Engineer: The target is bacterial 7,8-dihydroneopterin aldolase: MSRVVLEGLEFHARHGVFESEAALGARFVVDAELHWAFAGIADDLAAAVNYAAVYASIREEVTGERHLLIEVLADRIARRLLREHGRLEAVTVRVHKPFAPLPGVFRDVYAELTLRAGE

The starting nanobody, numbered sequentially along its chain, is: EVQLVESGGGLVQPGGSLTLSCAASGFTDSIYIDAWYRQAPGKKRELVAGIYFGSGANYDDSVKGRFTISRDNAKNSVYLQMNSLRAEDTAVYYCAREYLDPRLRVRKVWGQGTLVTVSS

Structure prediction before any mutation:
């Protein structure tokens, strides 16, 4: 199955359980894998999933309503992309919270969700 | 349990600088964020800056570019470097730690506060 990937989309957002997170926010990163069959398509923008529209939808979800859990944000993004883009067969969304308030040194924390069309 | 003690407040002229320190005693065995708040006379306590265990830091817009929060994990201490101080920065400054208790409830512990006065 072929895919287009938007990788490393960075946003400032306020997700999390703490007051300081809600008030000051932090950096969040989103990856979106757009699974759809494009082998042999015409060289025409109308023949493809519009990844500029995908980006705009992701930005709106991440910078909009605050969520306590990045799992919920990932679920909302994945469902929205499937709803808005009928050509998609599946979507994988990763929501990264690299400044998670763990008392340690780590590279990253993220939630990953894969949804297929019709689920 | 953790206790927080601020120091470094004082009287400074506009344009001046101060460094506030917050020493934590004890250890927090869960997720947490350390932060500086301030409370000016007649106003409610407001969040100024927050910092994660690593190097992630965030600031209220009113202090961006002038204040820097930092952390020394070996000393279990948090600092607030305040530059280009203005009269409106006059307040009692508090450090705080937000954490989850064993029942997954958000808790907050405060220091006693340290007074910063910016006056010509």
């Amino acid at each position: 199955m072929s895919r287009v990937v938007l990788e490393g989309l960075e946003f400032h957002a306020r997700h999390g359980v703490f007051e300081s997170e809600a008030a000051l926010g932090a950096r969040f990163v989103v990856d979106a894998e757009l699974h759809w069959a494009f082998a042999g398509i015409a060289d025409d923008l109308a023949a493809a999933v519009n990844y500029a529209a995908v980006y705009a939808s992701i930005r709106e979800e991440v910078t909009g309503e605050r969520h306590l859990l990045i799992e919920v944000l990932a679920d909302r993004i994945a469902r929205r992309l499937l709803r808005e883009h009928g050509r998609l067969e599946a979507v994988t969304v990763r929501v990264h919270k690299p400044f998670a308030p763990l008392p340690g040194v780590f590279r990253d924390v993220y939630a990953e969700l894969t949804l297929r069309a019709g689920e | 349990e953790v206790q927080l003690v601020e120091s470094g407040g004082g009287l400074v002229q506009p344009g001046g600088s101060l460094t506030l320190s917050c020493a934590a005693s004890g250890f927090t065995d869960s997720i947490y964020i350390d932060a500086w708040y301030r409370q000016a006379p007649g106003k409610k306590r407001e969040l100024v800056a927050g910092i994660y265990f690593g190097s992630g830091a965030n600031y209220d817009d009113s202090v961006k570019g002038r204040f820097t929060i930092s952390r020394d994990n070996a000393k279990n201490s948090v600092y607030l470097q305040m530059n280009s101080l203005r009269a409106e920065d006059t307040a009692v400054y508090y450090c705080a730690r937000e954490y989850l208790d064993p029942r997954l409830r958000v808790r907050k512990v405060w220091g006693q506060g340290t007074l910063v006065t910016v006056s010509s």

Analyst: Every structure and binding outcome here is a prediction from modeled target–binder complexes, rather than a measurement.

Engineer: What happens with F53→Y in the binder's CDR2 and V106→P in its CDR3?

Analyst: Predicted binding is about the same, so the starting design remains the reference, the best so far. Tyrosine rests against target P103 and G104 just as phenylalanine does, suggesting there is room for its hydroxyl. Proline gives up valine's packing against target V17 and F18 and only grazes V17, with no evident net cost to the pair.

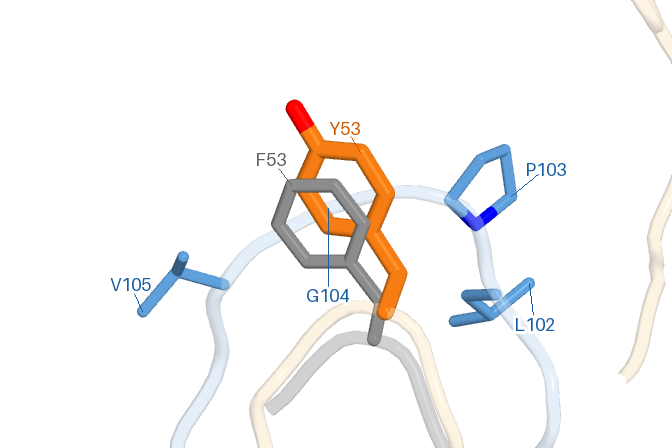
F53→Y near target P103 and G104, with the old side chain gray, the new one orange and target residues blue. Here and below, any dashes link polar atoms that lie close in one sampled model; the discussion ignores those that don't recur across predictions.

Engineer: What about G54→Q in CDR2?

Analyst: It scores level with the reference and is not kept. Glycine has no steady contact with the target, whereas glutamine hydrogen-bonds to the backbone of target P98 and F106 and lies against F106. Those added contacts bring no predicted advantage in this design.

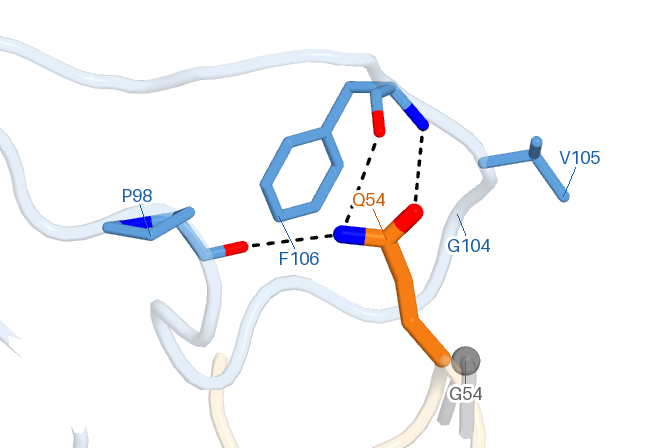
G54→Q beside target P98, G104, V105 and F106.

Engineer: And Y99→F with V106→F, both in CDR3?

Analyst: That design is predicted to bind more weakly, so the reference stands. Binder Y99 only brushes target F18, while binder V106 sits against target V17 and F18. The substituted nanobody cannot be placed reliably on the target. A ring might crowd the space valine occupies, but neither substitution is tested alone.

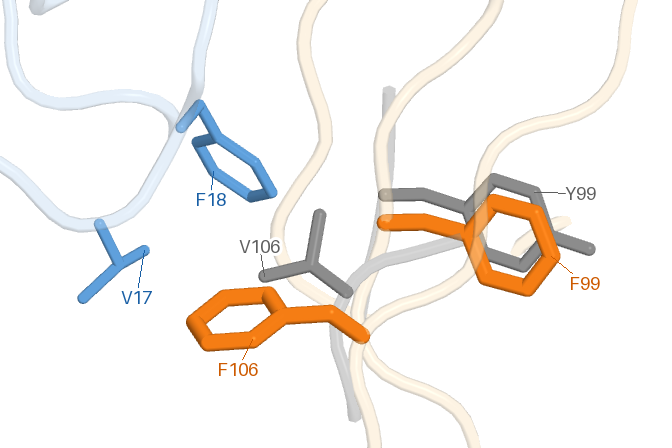
Y99→F and V106→F with target V17 and F18.

Engineer: How does E98→M in CDR3 fare?

Analyst: It is predicted to boost binding and becomes the reference. Glutamate hydrogen-bonds to the backbone of target E19 and S20 and to the S20 side chain, but holds its negative charge close to that of E19. Methionine trades those bonds for uncharged packing along target F18, E19 and S20, so relief from repulsion may explain the gain. Elsewhere, binder Y37 now meets target E19 and binder Y52 hydrogen-bonds to target E21, while binder L100 eases off target F18.

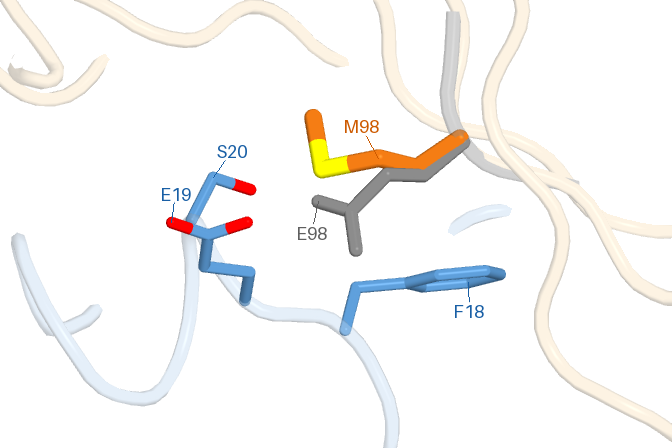
E98→M beside target F18, E19 and S20.

Engineer: With M98 in place, what do G54→L and Y99→L do?

Analyst: The prediction hardly moves, and neither is carried forward. At binder position 54, leucine rests on target V105, where glycine only skims target G104. At binder position 99, leucine stays as marginal to target F18 as tyrosine. Binder Y52 also picks up target K97, yet the extra packing yields no clear benefit.

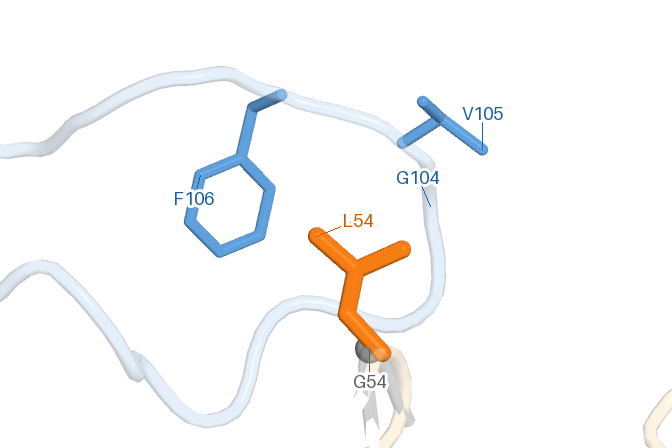
G54→L near target G104, V105 and F106.

Engineer: What does N58→Y in CDR2 do?

Analyst: It scores far below the reference. Asparagine's small amide hydrogen-bonds to the backbone of target G25, and with tyrosine there is no dependable model of the complex. The much larger ring probably cannot reproduce that close approach to the backbone, so N58 stays.

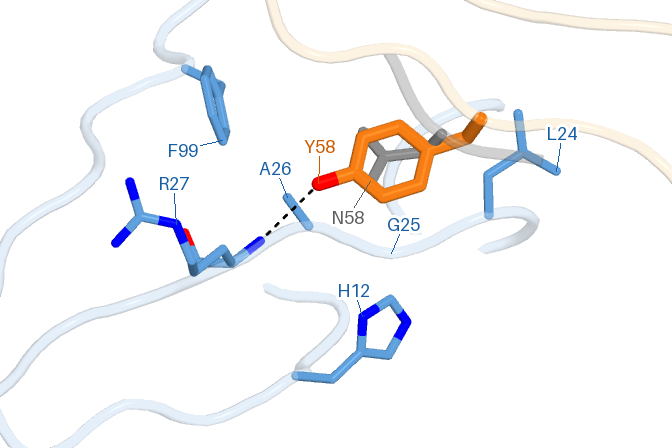
N58→Y among target H12, L24, G25, A26 and F99.

Engineer: How about Y59→F in CDR2 together with L100→Y in CDR3?

Analyst: The pair is predicted to diminish binding sharply and is dropped. In the reference, binder Y59 has only a glancing contact with target L24, as binder L100 does with target F18. The new design's placement is uncertain, and those light contacts do not explain so large a loss.

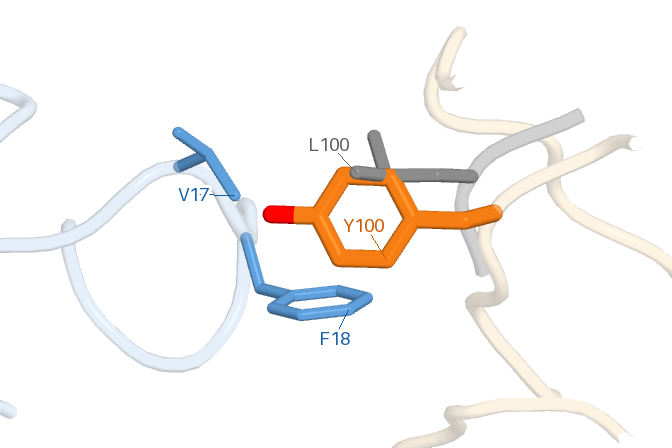
L100→Y near target V17 and F18.

Engineer: And S30→T in CDR1?

Analyst: The two designs perform alike in silico, so S30 stays. Serine and threonine both scarcely reach target P103, and an extra methyl group at this fringe of the interface seems to matter little.

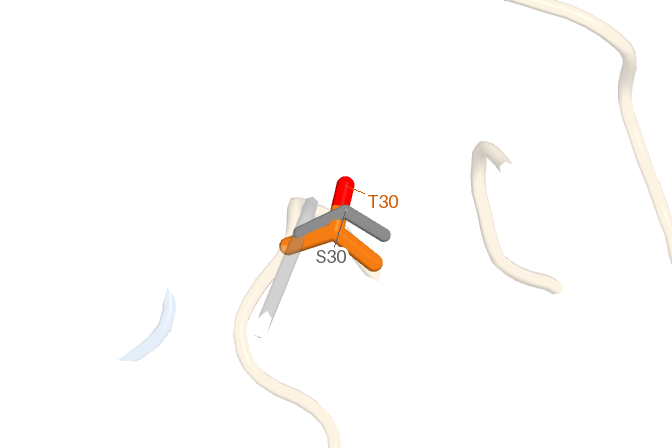
S30→T, with no target residue close enough to be drawn.

Engineer: What comes of combining Y32→W in CDR1 with G54→Q?

Analyst: This design comes out ahead in the prediction, and both substitutions enter the reference. Tryptophan keeps tyrosine's backbone-to-backbone hydrogen bond with target P101 and its packing on target P103, offering a broader aromatic face to the proline ring. Glutamine replaces glycine's faint contact with target G104 by reaching target F99, V105 and F106, and it hydrogen-bonds to the F106 backbone. G54→Q alone makes no difference in the starting design, but the background has changed, so the credit cannot be assigned to either one.

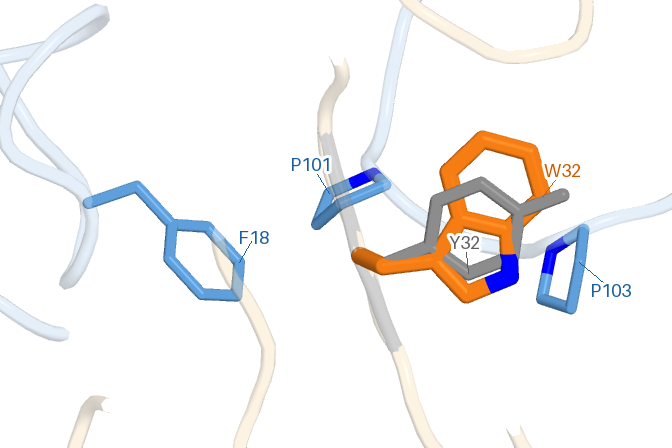
Y32→W with target F18, P101 and P103.

Engineer: From that reference, what does F53→S give?

Analyst: It is predicted to bind much more weakly, so F53 stays. Phenylalanine covers target P103 and G104, while serine only brushes target F99, A100 and L102. Binder W32 loses its backbone bond to target P101, and binder Y52 swaps its hydrogen bond with target E21 for bonds to the backbone of target S20 and G25. The ring at 53 appears to help seat the neighboring binder residues as well.

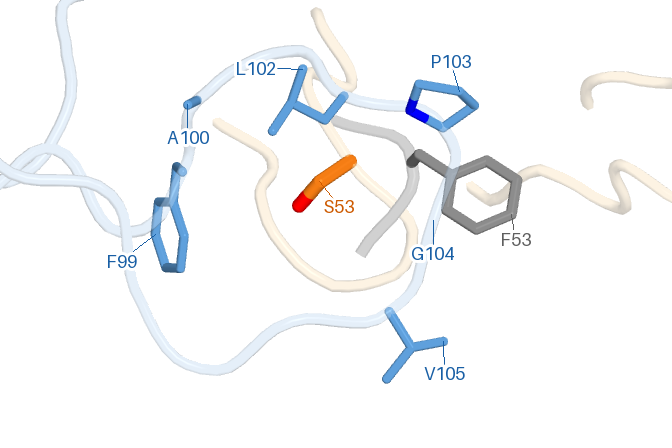
F53→S among target F99, A100, L102, P103 and G104.

Engineer: What about W32→F?

Analyst: It roughly ties with the reference in the prediction, and W32 is retained. Phenylalanine preserves both the backbone bond to target P101 and the contact with target P103. That bond needs no particular side chain, and tyrosine, tryptophan and phenylalanine can each lay a ring against the proline.

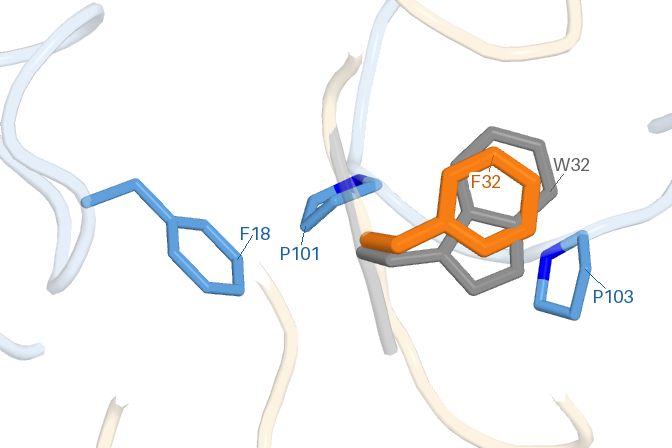
W32→F beside target F18, P101 and P103.

Engineer: And W32→Y paired with M98→V?

Analyst: The design underperforms badly in silico and is set aside. In the reference, binder W32 engages target P101 and P103, and binder M98 lies along target F18, E19 and S20. No trustworthy arrangement emerges after the substitutions. Since tyrosine makes the same contacts as tryptophan in earlier designs, short, branched valine is the likelier culprit, though it is not isolated here.

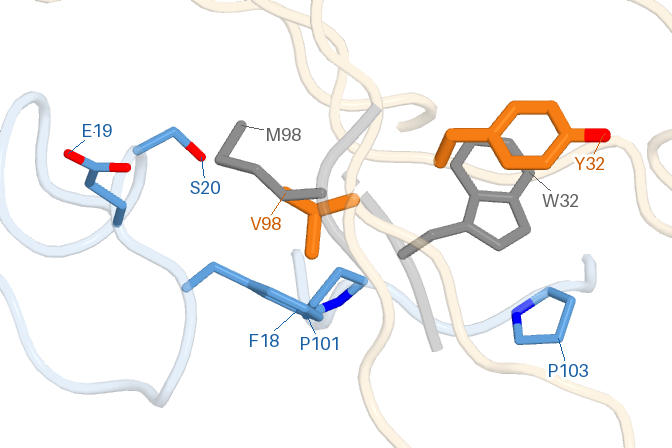
W32→Y and M98→V with target F18, E19, S20, P101 and P103.

Engineer: How does G56→P in CDR2 compare?

Analyst: It comes out far behind in the prediction, so glycine stays. Proline presses against target F99, which glycine hardly reaches, but binder Y52 loses its hydrogen bond to target E21 and its packing against target E21 and A26. Proline restricts the backbone where glycine is permissive, so it may reshape CDR2 at its neighbors' expense.

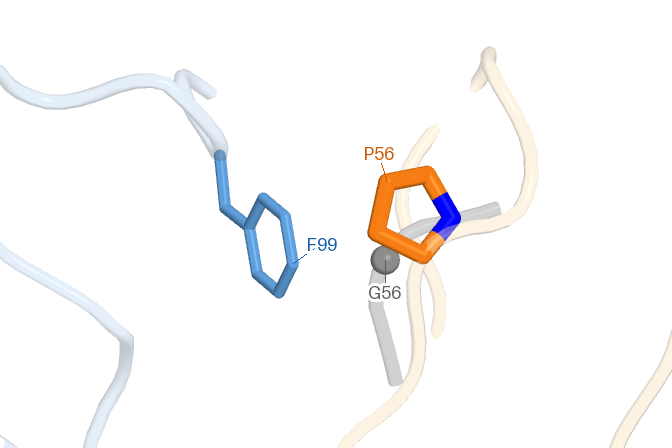
G56→P next to target F99.

Engineer: What is the result for F53→G?

Analyst: Predicted binding is far weaker, and the reference holds. Glycine removes the ring that covers target P103 and G104, and the nanobody no longer has a well-defined position on the target. Together with the serine result, this suggests that the patch needs a large side chain lying across it.

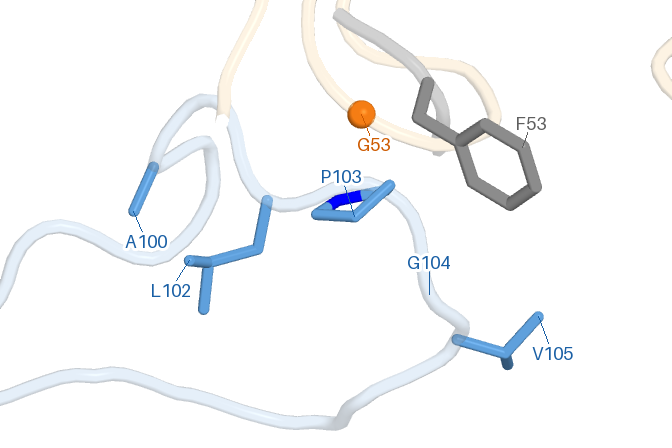
F53→G near target A100, L102, P103, G104 and V105.

Engineer: What about N58→E with M98→E?

Analyst: The pair scores far below the reference and is not kept. Binder E58 still lies against target L24 and G25 and adds A26, but lacks asparagine's hydrogen bond to the G25 backbone. Unlike an amide, a charged carboxylate cannot donate a hydrogen bond, which may matter here. Binder E98 regains its bonds to target E19 and S20, along with the nearby like charge. Binder Y37 also loses its packing on target E19, and binder Y52 lets go of target E21. Either substitution could contribute.

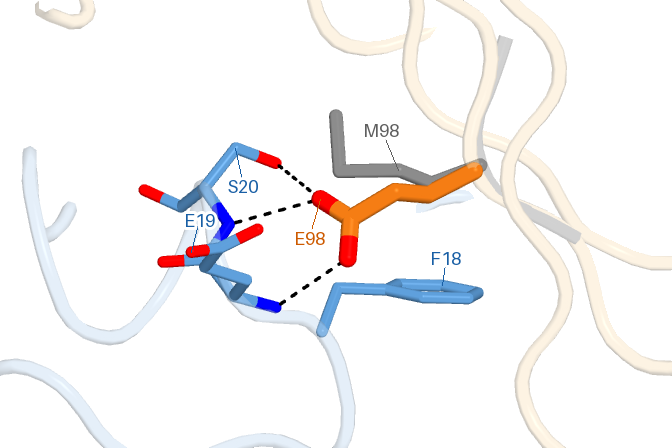
M98→E beside target F18, E19 and S20.

Engineer: And Y52→T in CDR2 with M98→E?

Analyst: This design is predicted to bind more tightly and becomes the reference. Binder Y52 hydrogen-bonds to target E21 and packs against E21, A26, F99, A100 and P101, whereas threonine only skims target F99 and P101. Glutamate at binder position 98 again hydrogen-bonds to the backbone of target E19 and S20 and to the S20 side chain, despite E19's charge.

Those target residues begin a helix, where exposed backbone NH groups can suit a carboxylate. Methionine is favored when the binder has Y52, so perhaps a smaller residue at 52 lets glutamate settle better. The contacts alone do not explain the gain, and neither substitution can claim it separately.

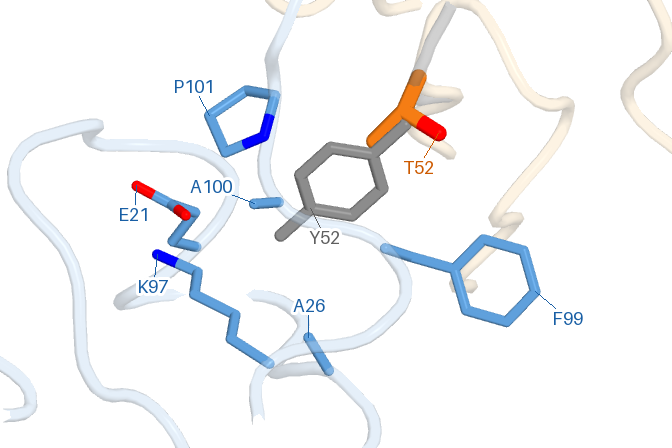
Y52→T among target E21, A26, F99, A100 and P101.

Engineer: With T52 and E98 in place, what do S30→P and F53→N do?

Analyst: They are predicted to diminish binding greatly, and neither is kept. Proline rests on target P103, which serine only grazes. Asparagine contacts target P101 and L102 in place of phenylalanine's P103 and G104. Binder T52 gains packing on target P101 and binder Q54 bonds to the target G104 backbone, but binder I31 and I33 both lose their packing on P101, and I33 also leaves target E21. Losing the ring fits the other results at 53, although the proline may contribute.

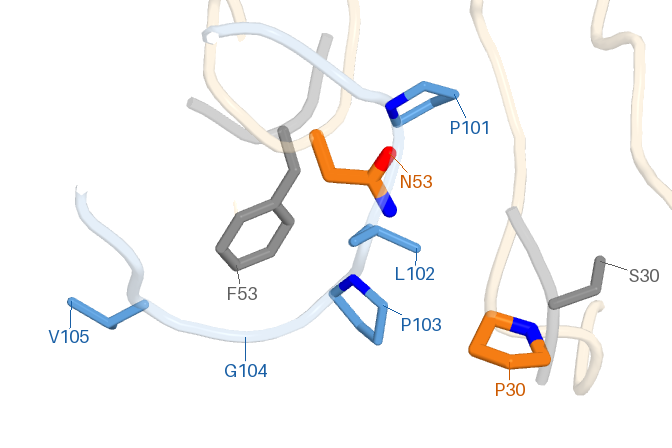
S30→P and F53→N with target P101, L102, P103 and G104.

Engineer: Which design is best overall?

Analyst: The one carrying Y32→W, Y52→T and G54→Q, with glutamate at 98 as in the start. It scores far above the starting design, and its interface is modeled with confidence. Its sequence is: EVQLVESGGGLVQPGGSLTLSCAASGFTDSIWIDAWYRQAPGKKRELVAGITFQSGANYDDSVKGRFTISRDNAKNSVYLQMNSLRAEDTAVYYCAREYLDPRLRVRKVWGQGTLVTVSS

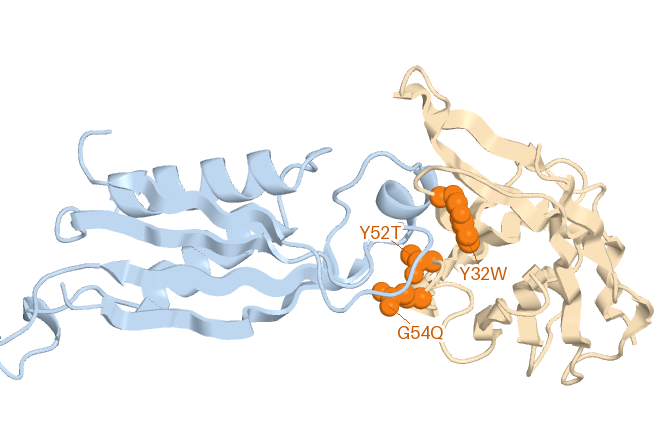
The whole final complex, with the target pale blue, the binder pale orange and the side chains from Y32→W, Y52→T and G54→Q as orange spheres.

Engineer: What does this target want from a binder?

Analyst: The predictions favor aromatic rings against the target loop from P101 to G104. At binder position 32, tryptophan and phenylalanine serve about equally. At 53, phenylalanine or tyrosine fits, while every design with serine, glycine or asparagine falls far behind. Binder I31 and I33 provide hydrophobic packing between target F18 and P101, with binder L100 and V106 also meeting F18 and framework L47 covering target E19, S20 and L24.

The favored polar contacts include binder N58 bonding to the target G25 backbone and binder Q54 to the target F106 backbone, though Q54 shows no benefit alone. Target E19 takes a salt bridge from binder K108 and a hydrogen bond from binder Y37. Binder positions 52 and 98 are best considered together: methionine leads glutamate at 98 alongside Y52, but T52 with E98 ranks highest.

The predictions argue against removing the ring at binder position 53, placing proline at 56 or putting tyrosine at 58. Binder E58, V98, F99 with F106, and F59 with Y100 also warrant caution, although each appears only in a design with paired substitutions.